The phasin that regulates polyhydroxyalkanoate synthesis in Bacillota posed the problem of covering a long, largely nonpolar surface with charged residues scattered along it. Its helices displayed leucine, phenylalanine and methionine beside lysine and acidic side chains, so a binder had to bury the former while leaving the latter paired or in water.

Target sequence: MKDLLRKGLSFGLGLAVVSREQIEKFVDEMVKKGEVTSSESKDLIQDLMDKGEAQRREMNSFIHSQLEKMLKELNVSTKDDIERLEKRISDLETIVKNTENR

Starting minibinder, 93 residues: SQEDMNDIRAYLLMQKIADAVVKAILEIAFLKPGSPEFKKKVREAMALVARSIRTVERVLREVRLSPQMRRFARSVVQGLKDIYEALIRDYNA

The two are predicted to dock like this:
Amino acid sequence: MKDLLRKGLSFGLGLAVVSREQIEKFVDEMVKKGEVTSSESKDLIQDLMDKGEAQRREMNSFIHSQLEKMLKELNVSTKDDIERLEKRISDLETIVKNTENR
Amino acid sequence: SQEDMNDIRAYLLMQKIADAVVKAILEIAFLKPGSPEFKKKVREAMALVARSIRTVERVLREVRLSPQMRRFARSVVQGLKDIYEALIRDYNA
């Protein structure tokens, strides 16, 4: 049971579906039930944090960078569209001006 | 790009898997070890984890992912396999 909980909670933390606060609360409940001693609870929380938190940080940073890439791609497309429209407006203004000078 | 969108989709899928697996493990933690309900919940969790492993392995085979996301997905498969082994031990305890 302790091994299953350790693996499961570290896995959940690594994928950001469990917070440190939720882990601490659950471990405190186990201490109250007598399944884990107070000294074991400190070591258990530290072990969970060491394995799960590093993975969470790495993946959060990576996903943030992937989202930034997608936003930059969208912004480049939008900029290109605006530049095309600006050129069409400029061309039309030239045509109108030339017609008026006739 | 398509690869960037695939990375996001794979991450969200793996988060859904993790949410379901963690919930199953926490439900087991509140049951008396060896009880009929405990064994039933462990069997259900084993089935969930086995399906989840197959799902992520299928993504690794069929979806173009960045090298970094492929490495992460492989580590997720290993984490699920480690959880599956722990479930077997608790079932037989």

All structures and binding effects described here were computed, and none was measured. The binder met the target mainly through its first and third helices. Each mutant was built on, and compared with, the best design so far, called the working design.

## Mutant 1

Leu26Val/Phe30His/Leu87Ile was computed to be flat for binding against the starting design. Binder Val26 and His30, on helix 1, still touched target Phe26, although His30 traded contact with target Lys33 for a hydrogen bond to Glu29. On helix 3, Ile87 stayed against target Leu4. The packing was largely conserved, and the replacements were not kept.

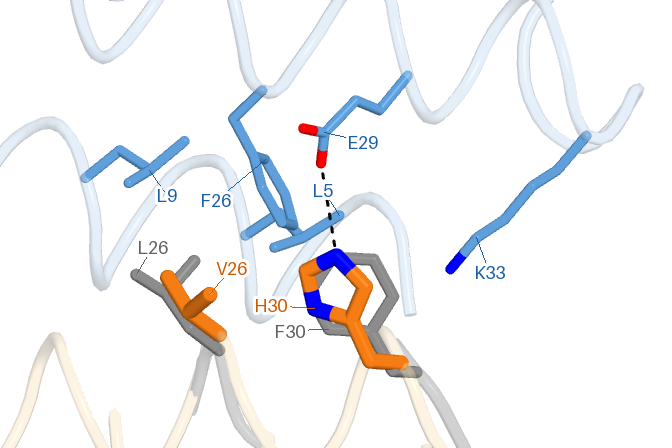
Phe30His and Leu26Val near target Phe26, Glu29 and Lys33, with old side chains gray, new ones orange and target residues blue. Throughout, dashed lines are the polar contacts of just the one model drawn; the text goes by what most predictions agree on, which may be fewer bonds.

## Mutant 2

With Phe30Glu/Ser66Met applied, predicted binding was maintained. Binder Glu30 gave up the ring's contacts with target Phe26 and Lys33, while loop residue Met66 settled against target Phe62, which serine had only grazed. Either the effects cancelled or both were small. Neither replacement was retained.

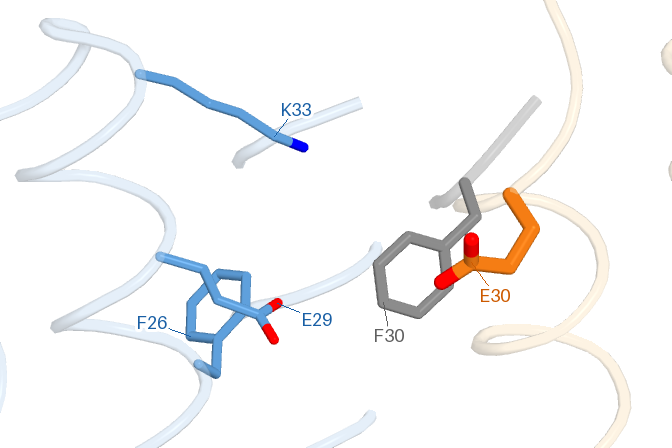
Phe30Glu with target Phe26, Glu29 and Lys33.

## Mutant 3

For Tyr11Val/Gln15Tyr/Val76Leu, modelled binding deteriorated sharply. Binder Tyr11 had covered target Leu15, Met59 and Ile63, binder Gln15 had hydrogen-bonded to the backbone of target Leu15, and binder Val76 had touched target Phe11 and Leu15. The mutant could not be placed reliably on the target, so its contacts were unknown. Disturbing three neighbours of one leucine may have been too much, and the set was dropped.

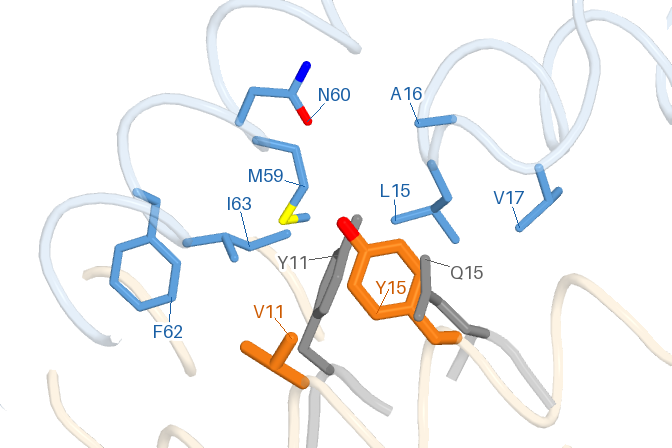
Gln15Tyr and Tyr11Val with target Leu15, Val17, Met59 and Ile63.

## Mutant 4

With Phe30Ser/Phe38Gln, the modelled association seemed to hold. Binder Ser30 no longer reached target Phe26 or Lys33, and Gln38 on helix 2 only brushed target Met1, where phenylalanine had packed. Both rings therefore appeared dispensable here. The working design stayed as it was.

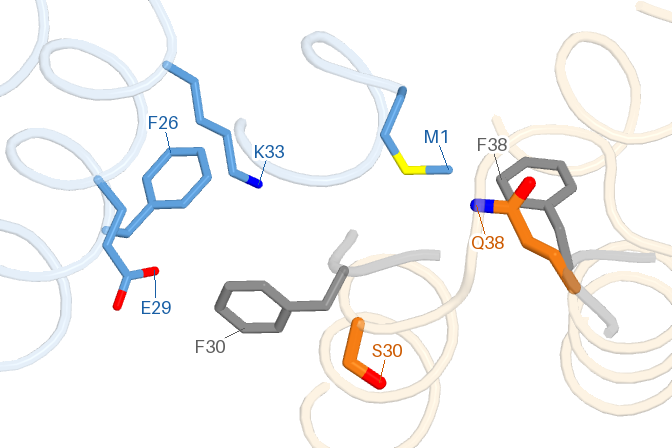
Phe30Ser and Phe38Gln with target Met1, Phe26 and Lys33.

## Mutant 5

Ser75Thr/Val76Pro came out flat for computed binding. On binder helix 3, Thr75 exchanged a hydrogen bond to target Gln55 for simple packing, and Pro76 kept target Leu15 but lost Phe11, which binder Val21 now touched. Proline usually strains a helix, and the contacts did not explain why it was tolerated. The pair was not adopted.

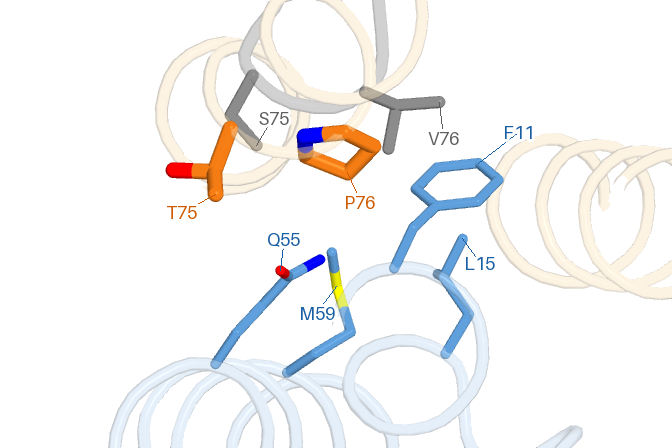
Val76Pro and Ser75Thr with target Phe11, Leu15 and Gln55.

## Mutant 6

With Lys32Pro/Lys40Arg applied, binding was predicted to stay about the same. Neither binder position, one in a loop and one on helix 2, had a lasting target contact before or after, which probably explained the result. The starting sequence remained the working design.

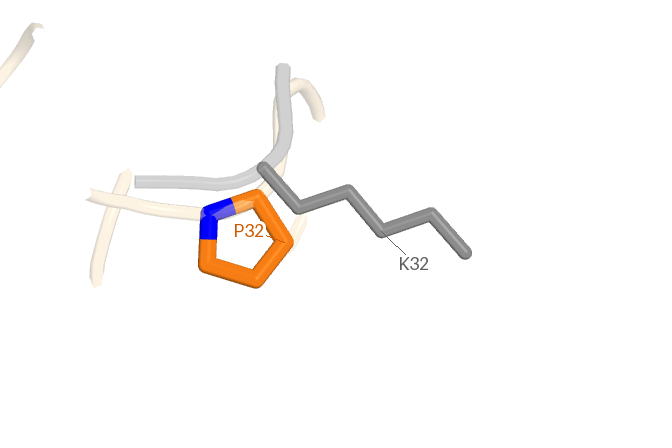
Lys32Pro, with no target residue near enough to be drawn.

## Mutant 7

For Ile25Leu/Asp82Ser/Ile83Val, predicted binding deteriorated. Binder Ile83 had spanned target Lys7, Gly8 and Phe11, whereas the shorter valine reached only Lys7. Binder Leu25 kept target Leu4 but shifted from Leu5 to Gly8, and binder Ser82 met target Lys7 without aspartate's complementary charge. Poorer nonpolar fit or lost attraction could have been responsible. All three were discarded.

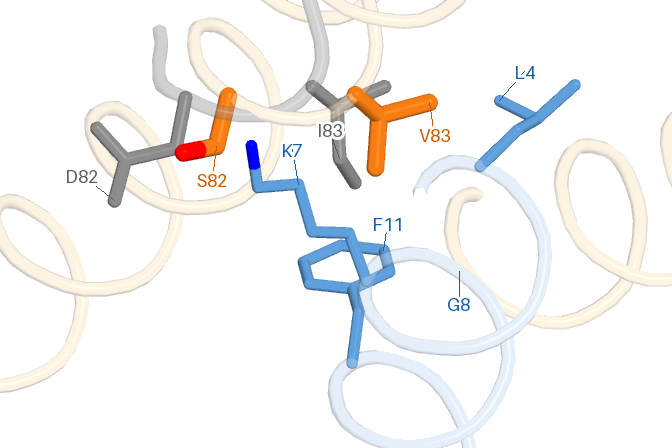
Ile83Val and Asp82Ser with target Lys7, Gly8 and Phe11.

## Mutant 8

With Asp4Ala/Gln68Arg/Val76Thr, the modelled association seemed to improve. Binder Asp4, early in helix 1, had hydrogen-bonded to target Gln66 but lay near the like charge of Glu73. Alanine shed both interactions and still touched target Met70. On helix 3, Arg68 preserved contact with target Phe62, while Thr76 kept target Phe11 and lost Leu15. Relief of repulsion was a plausible cause, though no replacement was tested alone. This mutant became the working design.

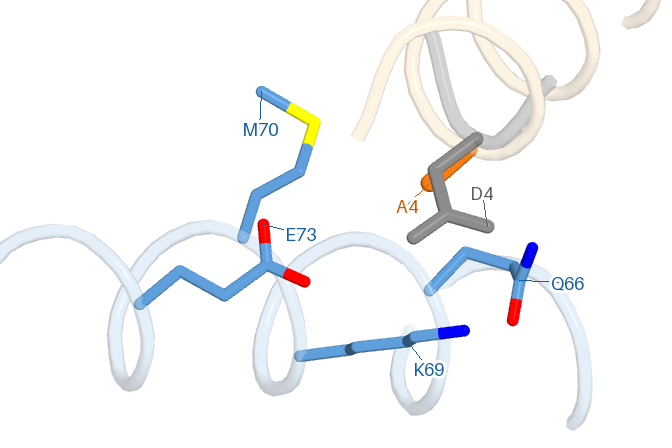
Asp4Ala with target Gln66, Met70 and Glu73.

## Mutant 9

Against the new working design, Asp19Leu/Leu80Gly/Leu87Gln was computed to be negative for binding. Binder Leu19 still met target Val17, but Gly80 all but lost leucine's contact with target Phe11, and Gln87 set a polar amide against target Leu4. Thinner nonpolar cover from helix 3, and glycine's tendency to loosen helices, were likely costs. The set was rejected.

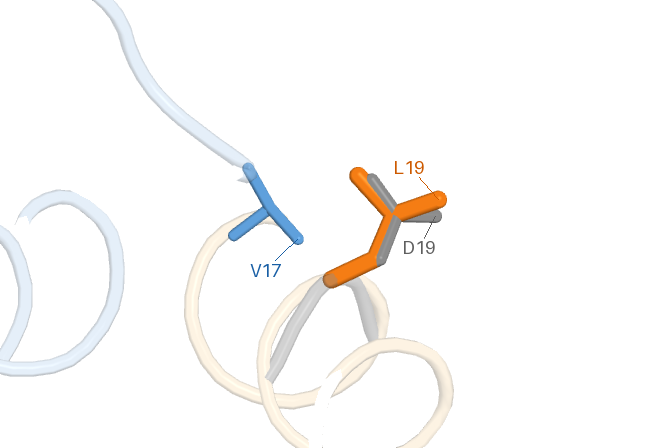
Asp19Leu with target Val17.

## Mutant 10

With Phe30Trp/Ser66Leu/Thr76Met applied, predicted binding was reduced. Binder Trp30 lay on target Glu29 instead of Phe26 and Lys33. Binder Leu66 made fuller contact with target Phe62, and binder Met76 reached target Leu15 as well as Phe11. Position 30 had lost its contacts harmlessly before, so crowding seemed a likelier cause, particularly as binder Met14 came away from target Leu15. None was carried forward.

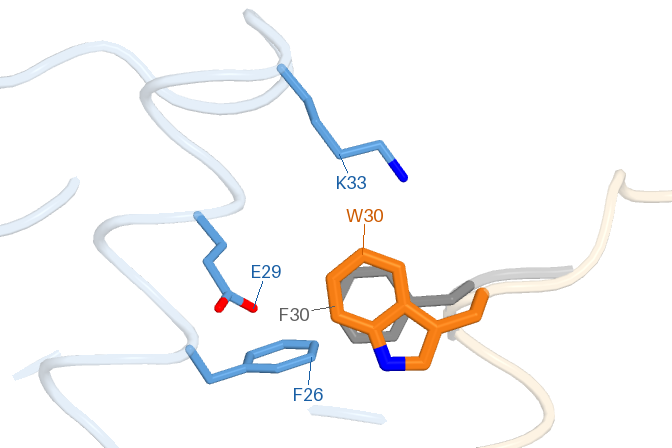
Phe30Trp with target Phe26, Glu29 and Lys33.

## Mutant 11

For Gln15Leu/Leu26Phe/Ala86Leu, computed binding persisted essentially unchanged. The binder's new phenylalanine extended beyond target Phe26 to Leu5, Gln22 and Lys25, and its Leu86 extended beyond target Leu4 to Asp3 and Lys7. Leucine at binder position 15 touched target Leu15 but could not supply glutamine's hydrogen bond. The added packing may only have offset that loss, and the mutant was set aside.

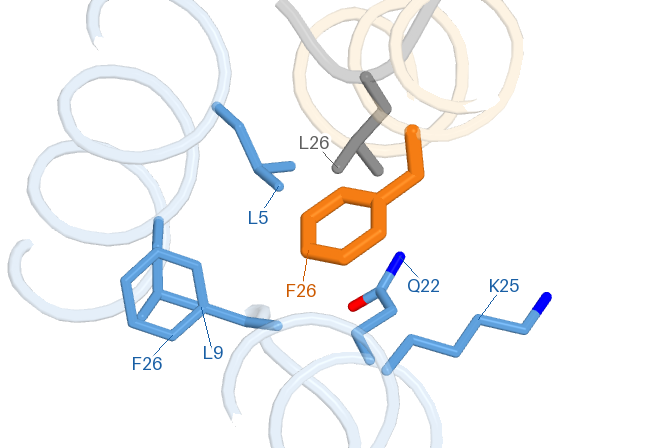
Binder Leu26Phe with target Leu5, Gln22, Lys25 and Phe26.

## Mutant 12

With Ala4Asp/Tyr11His, the modelled association seemed to deteriorate. Binder Asp4 regained its hydrogen bond to target Gln66 and formed a salt bridge with Lys69, but again sat near Glu73. Binder His11, smaller than tyrosine, held target Met59 and Ile63 but lost Leu15. Renewed repulsion would agree with mutant 8, although the ring change could also have contributed. Ala4 and Tyr11 stayed.

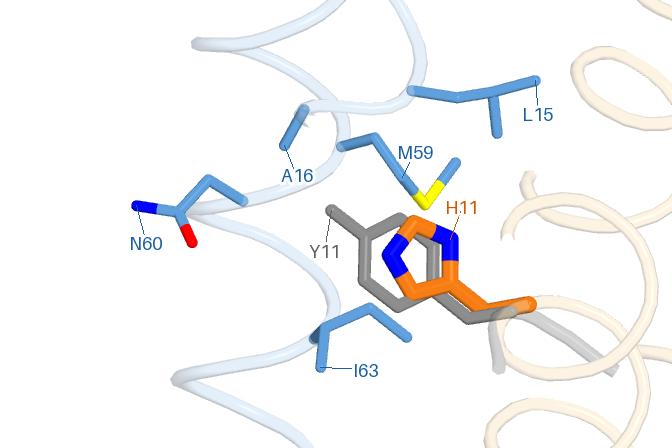
Tyr11His with target Leu15, Met59 and Ile63.

## Mutant 13

Met14Asp/Ala18Ile was computed to be strongly negative for binding. Midway along helix 1, Asp14 put a carboxylate where methionine had lain against target Leu15. Binder Ile18 added target Gly12 to alanine's contacts with Phe11, Leu15 and Val17, and binder Gln15 lost its hydrogen bond to the target backbone. Burying a charge, wedging bulk into a close fit, or both probably did the damage. The pair was dropped.

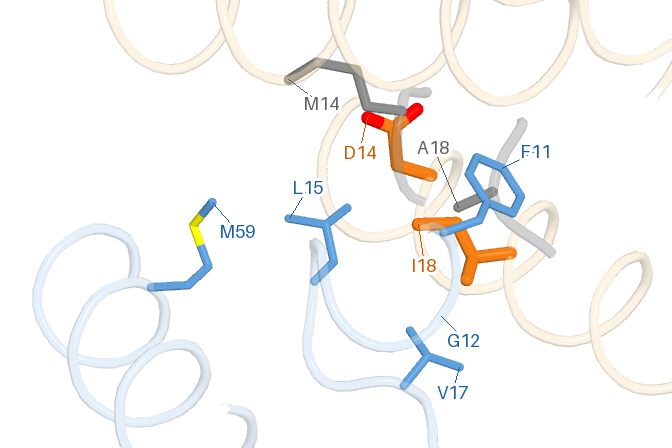
Ala18Ile and Met14Asp with target Phe11, Gly12, Leu15 and Val17.

## Mutant 14

With Ala29Ile/Phe38Val applied, predicted binding was enhanced. Binder Ala29, late in helix 1, had touched target Phe26, whereas isoleucine reached target Met1 and Leu5. Binder Val38 largely withdrew from target Met1. Since that ring had been removed without benefit in mutant 4, the larger nonpolar residue at position 29 seemed the likelier contributor. Both replacements entered the working design.

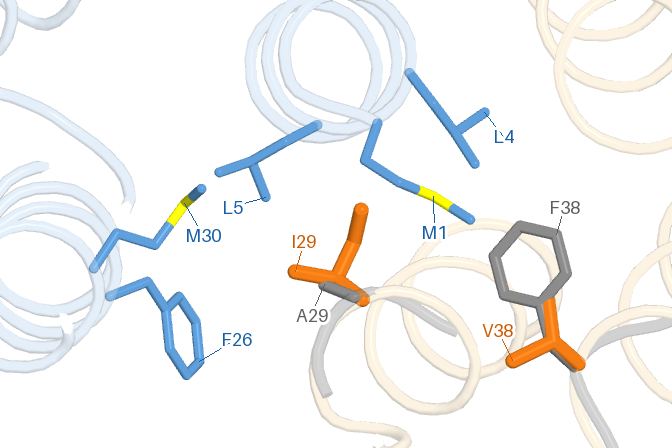
Ala29Ile and Phe38Val with target Met1, Leu5 and Phe26.

## Mutant 15

For Ile25Lys/Phe30Leu, modelled binding deteriorated greatly. Binder Lys25 left isoleucine's partner, target Leu4, for Phe26. Binder Leu30 merely skimmed target Lys25, where the ring had met Phe26, Glu29 and Lys33. Given the earlier tolerance at position 30, suspicion fell mainly on the charge introduced into a nonpolar patch. Neither was kept.

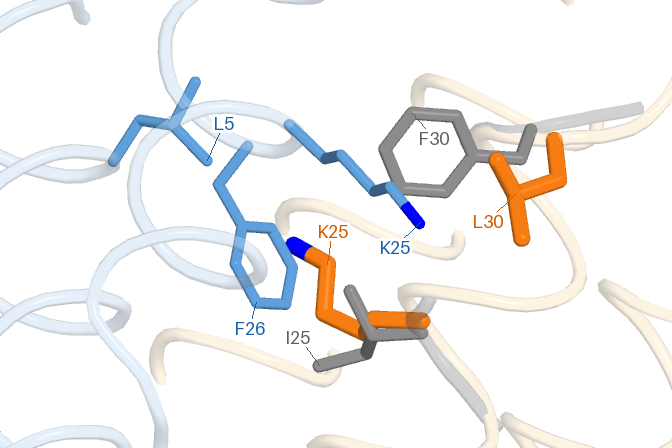
Ile25Lys and Phe30Leu with target Leu5, Lys25 and Phe26, the old binder laid onto the new pose.

## Mutant 16

With Ile29Leu/Phe72Trp, the modelled association seemed to improve. Binder Leu29 kept target Leu5, exchanged Met1 for Lys2 and Leu4, and made a backbone hydrogen bond to target Lys33. On helix 3, Trp72 spread across target Glu58, Met59 and Phe62, where phenylalanine had touched only Met59 in the working design. Leucine's different branching and the broad indole may each have improved the fit. Both were kept.

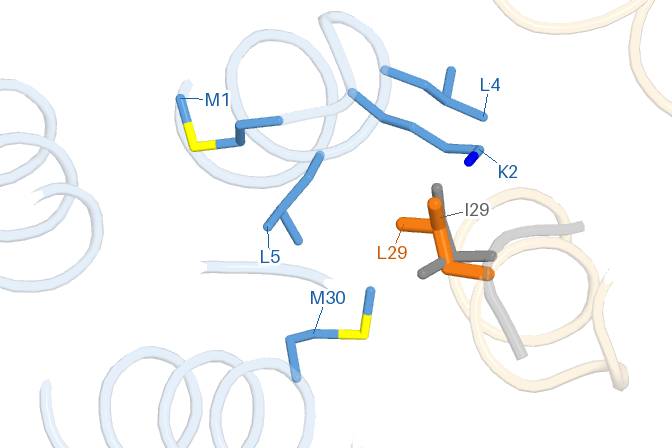
Ile29Leu with target Met1, Lys2, Leu4 and Leu5.

## The resulting design

Mutant 16 was the best overall, with far better predicted binding than the start. It carried Asp4Ala/Ala29Leu/Phe38Val/Gln68Arg/Phe72Trp/Val76Thr.

Final sequence: SQEAMNDIRAYLLMQKIADAVVKAILEILFLKPGSPEVKKKVREAMALVARSIRTVERVLREVRLSPRMRRWARSTVQGLKDIYEALIRDYNA

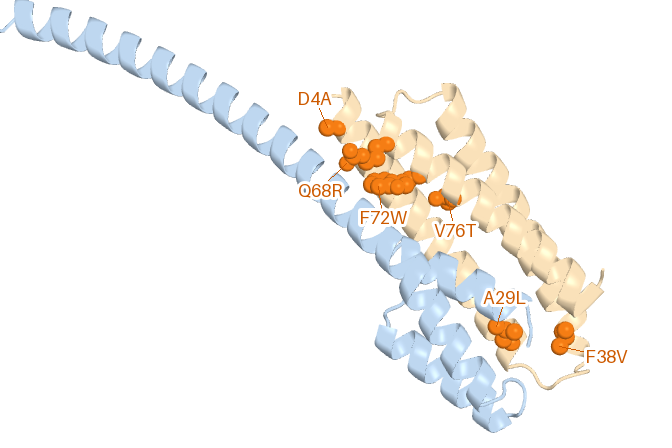
The whole final complex, with the target pale blue, the binder pale orange and side chains that differ from the start as orange spheres.

The predictions favored a closely fitted nonpolar face across two binder helices, though grouped replacements left each preference an inference. At the centre, around target Phe11, Leu15, Val17 and Met59, they favored a binder with a large ring at 11, an uncharged chain at 14 and a small residue at 18, with Gln15 bonding to the target backbone. Binder positions 25, 29, 80, 83 and 87 suited leucine or isoleucine to cover target Leu4, Leu5 and Phe11, with isoleucine retained at 25 and 83. Toward the other end, the predictions favored a broad aromatic at binder position 72, over target Met59 and Phe62, and a neutral residue at binder position 4, near target Glu73.

Binder positions 30 and 38 tolerated smaller or polar residues, and extra contacts alone did not ensure a predicted gain. The changes to avoid appeared to be charge at binder positions 14 or 25, an acid at 4, bulk at 18, and shrinking the side chains at 11, 80 or 83.